User: How does a binder cover a greasy patch of methionine and valine while also satisfying the serines and charged side chains around it? That is the problem on this target, a ribonuclease R winged-helix domain-containing protein from Pseudomonadota.

Target: MGLAEHKREDRRLLILKALASENDYAISDMVIRSMLREYGHSESADTIRTDIAWLDEQGLVTSERVGVATVAIITDRGLDVANGHSIVPGVRRPRPGECNG

Starting minibinder: SDAELIEFLEEFLEFLEYLLEELEENEEPIGILIRVVAKFFRYLSKYFDDDEEFRRMFRKVRYVNPGSRKEVQRKALEDAIRLIRRLLRELRSR

Folding the sequences together gives this model.
Amino acid sequence: MGLAEHKREDRRLLILKALASENDYAISDMVIRSMLREYGHSESADTIRTDIAWLDEQGLVTSERVGVATVAIITDRGLDVANGHSIVPGVRRPRPGECNG
Amino acid sequence: SDAELIEFLEEFLEFLEYLLEELEENEEPIGILIRVVAKFFRYLSKYFDDDEEFRRMFRKVRYVNPGSRKEVQRKALEDAIRLIRRLLRELRSR
């Protein structure tokens, strides 16, 4: 697995974790992008929206375009992946202990 | 960076304007989307927590909910738009 693939898998897990930590399990791509930048993933808006679309295709989030924003909501299956209870190829597996926080 | 924050605020402003237009065209509240607005403000608080108008608006959006009357939601969106426009002007003038 190349460095770019590893970064993409890590980014996707971080998106799921960001959503899982919200009271309503929903945030916009704009907030997700800004949060990921803080974790060392300085990505274009298109890259973040592509990841959200991919996660949607896998049934891990649902998403809706609202004006210029894409609003994402994590699904029950997405929560399982974020917490390490399920494995989806293309998403990094959380390490032991990572899911408590 | 200021450039990244300006971009974020420009996109947030466009989102707010869209929501206000939707609220005016429909008789019903915007639902979960008003809570999404509050999450934009929570993110922004790391940059603007010393601005009194920002702090007041952030407090207000946390109390406005999907069940709030249309007029309450409209006022909150209008106030938020005014605030974000001011913050953009200040950042762009630096």

Model: The binder's first two helices lay Phe8, Phe15, Tyr18, Val36 and Phe40 across the patch, while charged residues pair up around the rim. All structures and binding effects discussed here are computed, not measured.

User: What does Leu19→Phe + Phe40→Tyr do to the binder?

Model: Predicted binding is greatly reduced. Leu19 only grazes target Val66, whereas Phe40 rests on target Ser28, Met30 and Val31. The variant has no reliable placement, so its contacts offer no explanation. The start remains the working design.

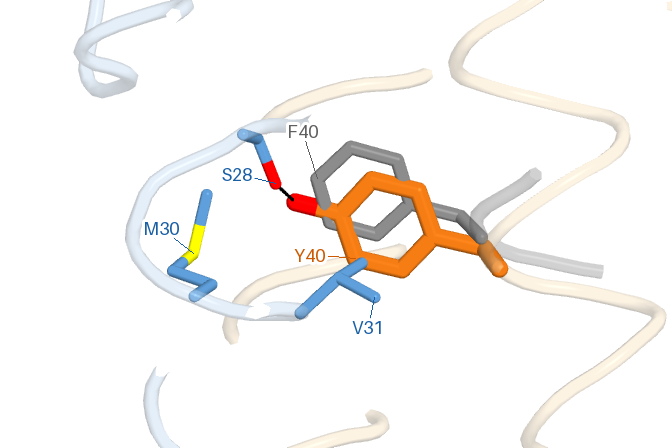
Phe40→Tyr beside target Ser28, Met30 and Val31, with the old side chain gray, the new one orange and target residues blue. In every panel, a dashed line is a polar contact in that particular model; the description keeps to bonds found in a majority of the models.

User: And Phe40→Trp + Tyr43→Leu?

Model: It ranks far worse. Both sit on helix 2, where Tyr43 lies against target Ser34, and no convincing complex emerges. Tryptophan may be too bulky, though this step cannot separate the changes.

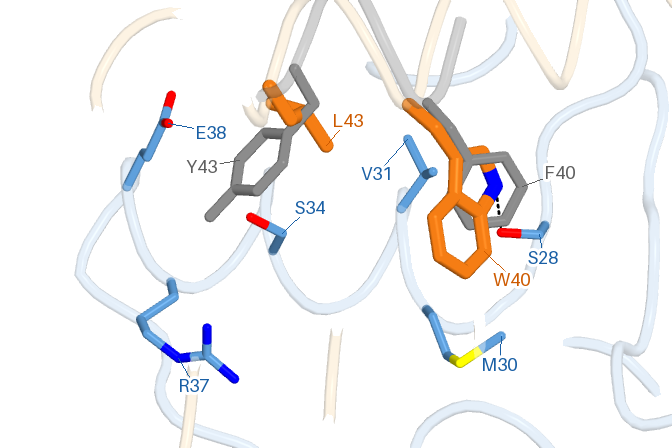
Phe40→Trp + Tyr43→Leu with target Ser28, Met30, Val31, Ser34, Arg37 and Glu38.

User: What about Glu11→Leu + Tyr43→Glu?

Model: By the model, this is far more likely to bind, and it becomes the working design. Leu11 keeps the contact with target Met30, now with a nonpolar side chain. Glu43 touches target Val31 and hydrogen-bonds to target Ser34. Either might outweigh the apparent costs: Glu43 sits near the like-charged target Glu38, and binder Glu4 loses its salt bridge to target Arg37.

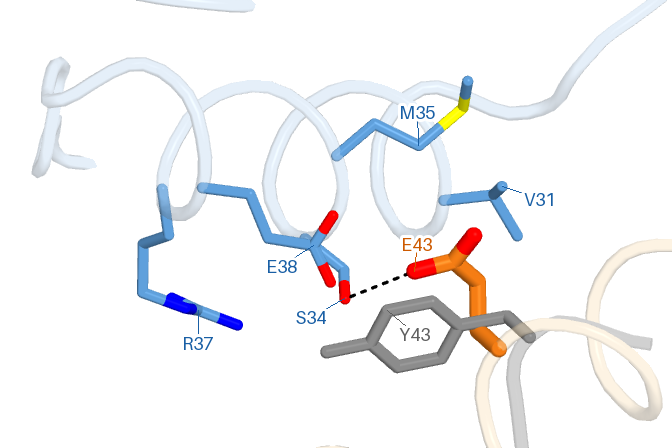
Tyr43→Glu with target Val31, Ser34, Met35, Arg37 and Glu38.

User: How does Val36→Tyr + Arg42→Trp compare with that?

Model: It ranks much worse. Val36 nestles against target Val71 and Arg42 pairs with target Glu22, but the variant cannot be placed with confidence. Crowding and the missing positive charge are both plausible causes.

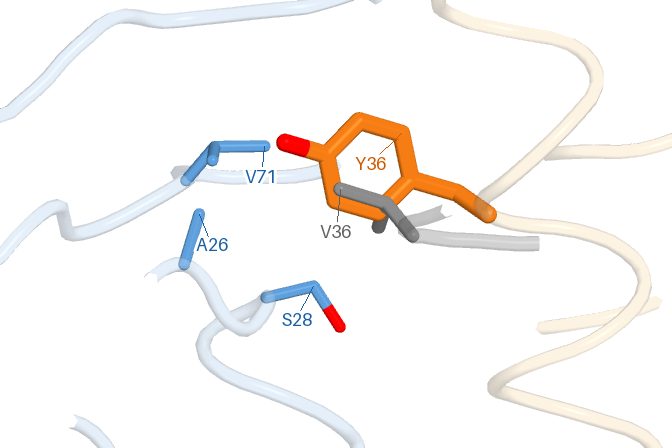
Val36→Tyr with target Ala26, Ser28 and Val71.

User: Ile32→Leu + Arg35→Ile + Glu43→Leu?

Model: Predicted binding is sharply reduced. Ile32 and Arg35 both lean on target Asp24 beforehand; afterwards the arrangement is uncertain. Leucine cannot reproduce Glu43's hydrogen bond, which may contribute.

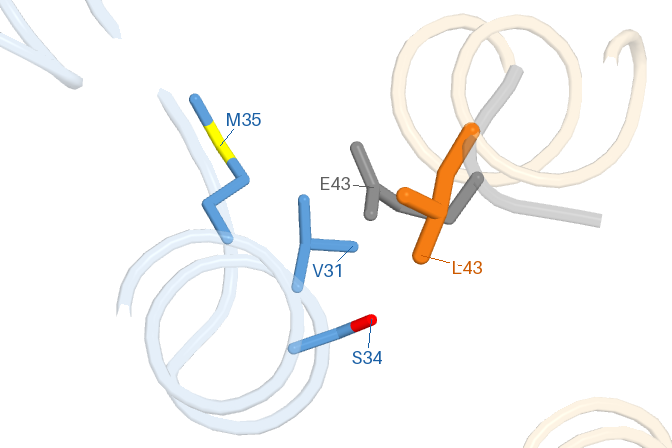
Glu43→Leu with target Val31, Ser34 and Met35.

User: What happens with Glu7→Arg + Phe15→Ala + Lys46→Glu?

Model: The model finds it much less likely to bind and settles on no pose. Glu7 only brushes target Arg33. Likelier causes are removing the ring that covers target Val66 and Ala69, and reversing the charge that pairs with target Glu38.

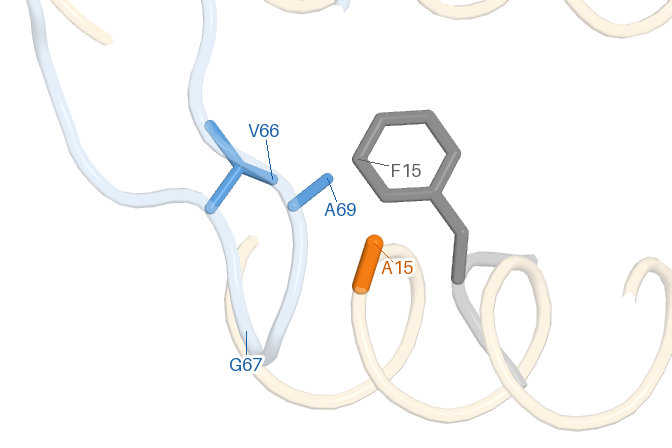
Phe15→Ala with target Val66, Gly67 and Ala69.

User: And Phe40→His + Asp79→Glu?

Model: Predicted binding is improved, and both changes join the working design. His40 still rests on target Met30 and Val31, and its polar ring adds a hydrogen bond to target Ser28. Position 79, on helix 4, has no lasting target contact either way. That suggests histidine matters more, without isolating it.

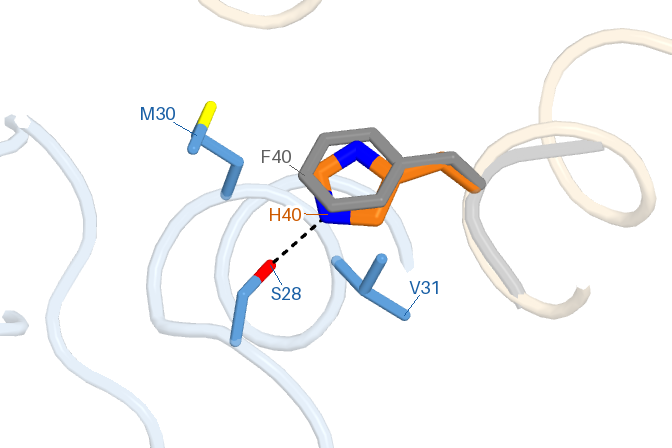
Phe40→His with target Ser28, Met30 and Val31.

User: Glu14→Met + His40→Tyr?

Model: This ranks worse. Met14 touches target Val68, as Glu14 does. Tyr40 keeps a hydrogen bond to target Ser28 but leaves target Met30, so the longer side chain may fit less well.

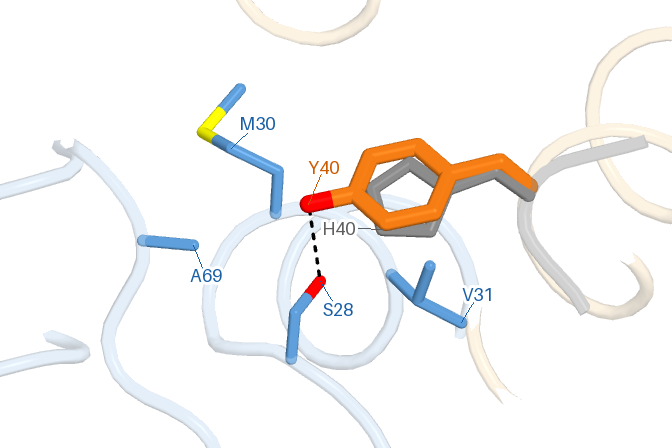
His40→Tyr with target Ser28, Met30, Val31 and Ala69.

User: How about Asn26→Asp + Arg35→Gly + Arg42→Lys?

Model: It is less likely to bind, by the model. Binder loop position 26 stays off the interface, and Lys42 preserves the salt bridge to target Glu22. However, Gly35 merely grazes target Tyr25, and neither it nor Ile32 rests on target Asp24, perhaps loosening that edge.

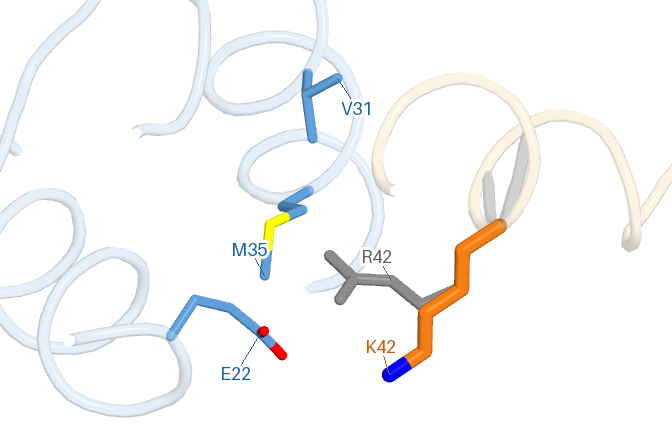
Arg42→Lys with target Glu22, Val31 and Met35.

User: His40→Leu + Lys46→Arg?

Model: Predicted binding is reduced. Leu40 covers target Met30 and Val31 but cannot hydrogen-bond to target Ser28. Arg46 still pairs with target Glu38 and gains a hydrogen bond to target Ser34, so losing histidine seems the likelier cause.

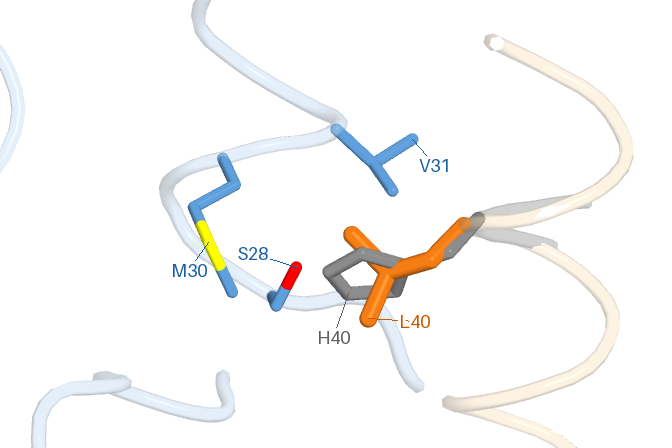
His40→Leu with target Ser28, Met30 and Val31.

User: What does Ile32→Trp + Arg35→Gly + Leu88→Ile give?

Model: Predicted binding is essentially unchanged, so the working design stays. Position 32 moves from target Asp24 to target Glu64 and Val71, Gly35 hardly reaches target Asp24, and position 88 remains off the interface. Binder Lys39 also loses its salt bridge to target Glu22. Gains and losses may cancel.

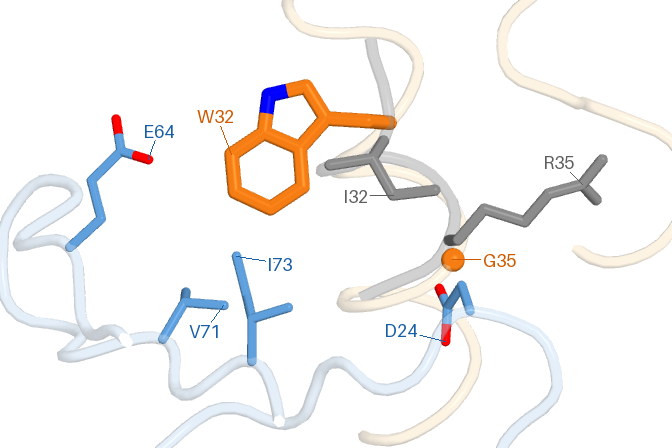
Ile32→Trp + Arg35→Gly with target Asp24, Glu64, Val71 and Ile73.

User: Tyr18→Leu + Val36→Ser + Glu43→Tyr?

Model: That ranks far worse, with no dependable complex. It removes the ring lying on target Val66 and Gly67, makes the neighbor of target Val71 polar, and replaces the glutamate bonded to target Ser34. Any of these could matter.

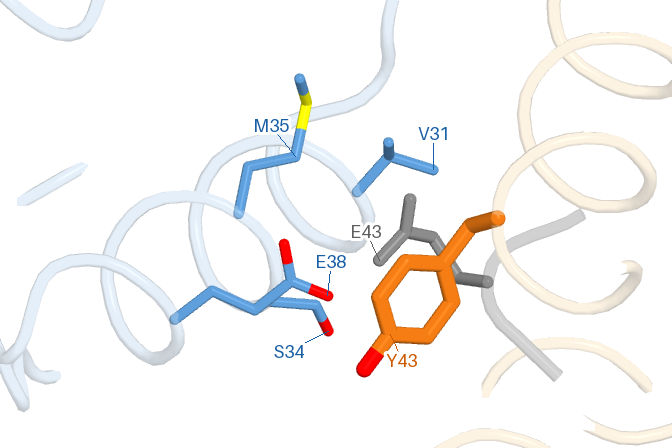
Glu43→Tyr with target Val31, Ser34, Met35 and Glu38.

User: And Phe12→Val + Tyr18→Gly + Val36→Ile?

Model: Binding is far less likely, by the model. Position 12 skims target Met30 either way, and Ile36 extends its contacts to target Ala26 and Ile27. But Gly18 loses hold of the target, and Ile32 and Arg35 leave target Asp24. Swapping a contacting ring for helix-weakening glycine is a plausible cost.

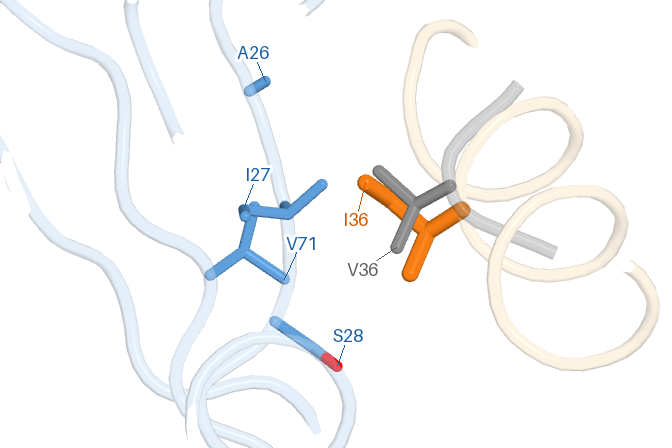
Val36→Ile with target Ala26, Ile27, Ser28 and Val71.

User: Leu11→Gly + Leu33→Asn + Lys39→Ala?

Model: It ranks better and becomes the working design. Gly11 scarcely meets target Met30, while Asn33 stays against target Val66. Ala39 gives up salt bridges to target Glu22 and Asp24 and a hydrogen bond to the backbone of target Ala26. These losses do not explain the gain, but binder Phe8, Phe15 and Val36 now reach target Val31, Val71 and Ile27, respectively. Smaller side chains may let the helices settle closer.

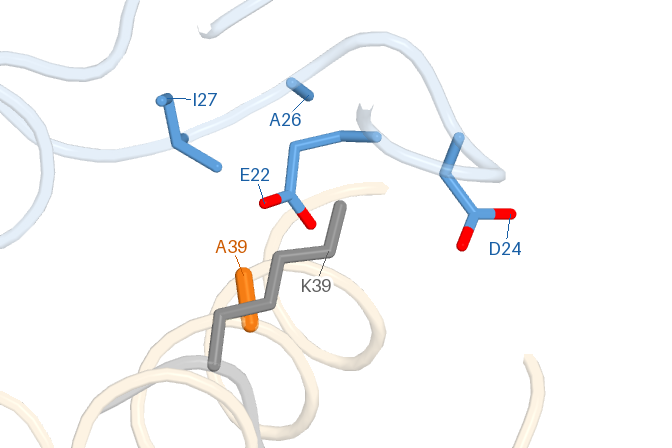
Lys39→Ala with target Glu22, Asp24, Ala26 and Ile27.

User: What about Phe8→Leu + Tyr18→Lys + Glu43→Asp?

Model: Predicted binding is strongly reduced. Phe8 spans target Met30, Val31 and Ser34, whereas Leu8 just brushes the methionine. Lys18 keeps the tyrosine's partners and Asp43 still bonds to target Ser34, though Asn33 leaves target Val66. Lost aromatic packing is a reasonable inference.

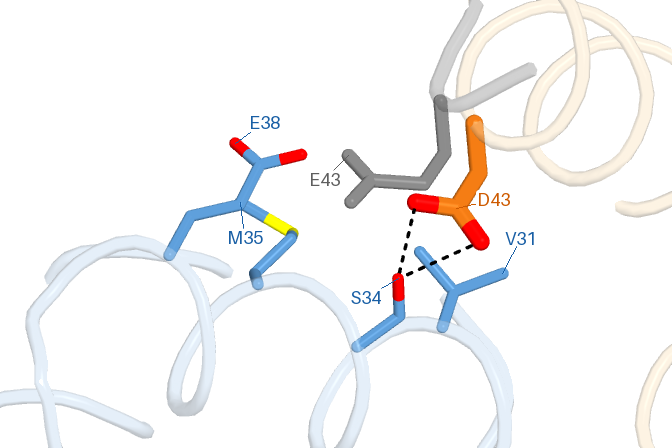
Glu43→Asp with target Val31, Ser34, Met35 and Glu38.

User: Arg35→Phe + Arg42→Gln?

Model: This step ranks much worse. The arginines form salt bridges with target Asp24 and Glu22, which neutral replacements cannot do. That may be why no trustworthy pose appears.

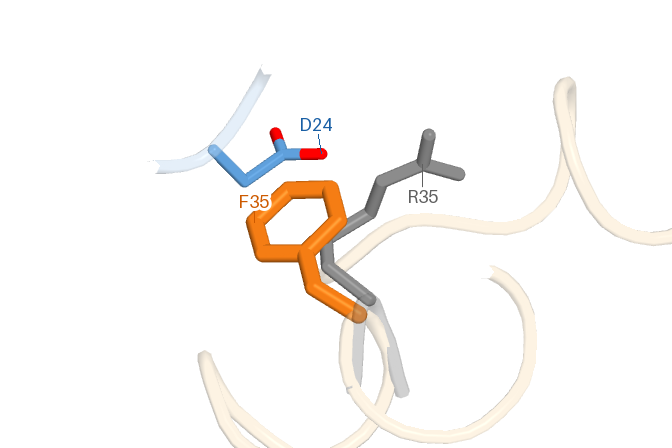
Arg35→Phe beside target Asp24, with the variant laid onto the earlier design's pose.

User: Which design is best overall?

Model: The one carrying Glu11→Gly + Leu33→Asn + Lys39→Ala + Phe40→His + Tyr43→Glu + Asp79→Glu. It ranks far better than the start, and its interface is confidently predicted.

Final design: SDAELIEFLEGFLEFLEYLLEELEENEEPIGINIRVVAAHFRELSKYFDDDEEFRRMFRKVRYVNPGSRKEVQRKALEEAIRLIRRLLRELRSR

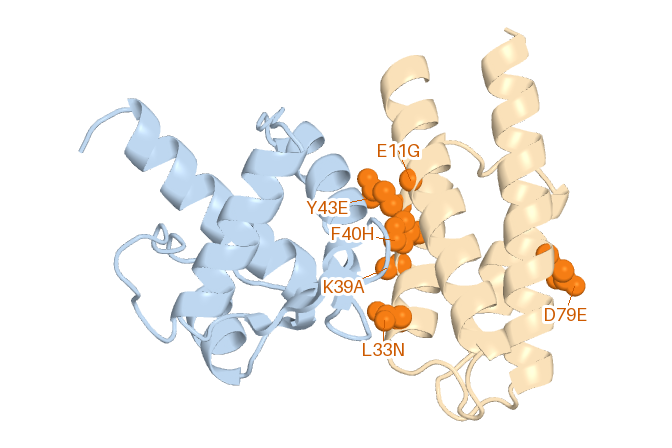
The final complex, with the target pale blue, the binder pale orange and side chains that differ from the start as orange spheres.

User: So what does this target want from a binder?

Model: Every step combines changes, so single-position lessons are inferences. The predictions favor aromatic rings along helix 1: Phe8 over target Met30 and Val31, and Phe15 and Tyr18 around target Val66. On helix 2 they favor small, nonpolar Val36 against target Val71, compact His40 hydrogen-bonding to target Ser28, and Glu43 reaching target Ser34. At the rim, positive side chains at binder positions 35, 42 and 46 meet target Asp24, Glu22 and Glu38, while positions 11 and 39 can be small.

They disfavor trimming those aromatic rings, placing tyrosine at 36, using tyrosine, tryptophan or leucine at 40, putting leucine or tyrosine at 43, and removing the positive charge at 42 or 46.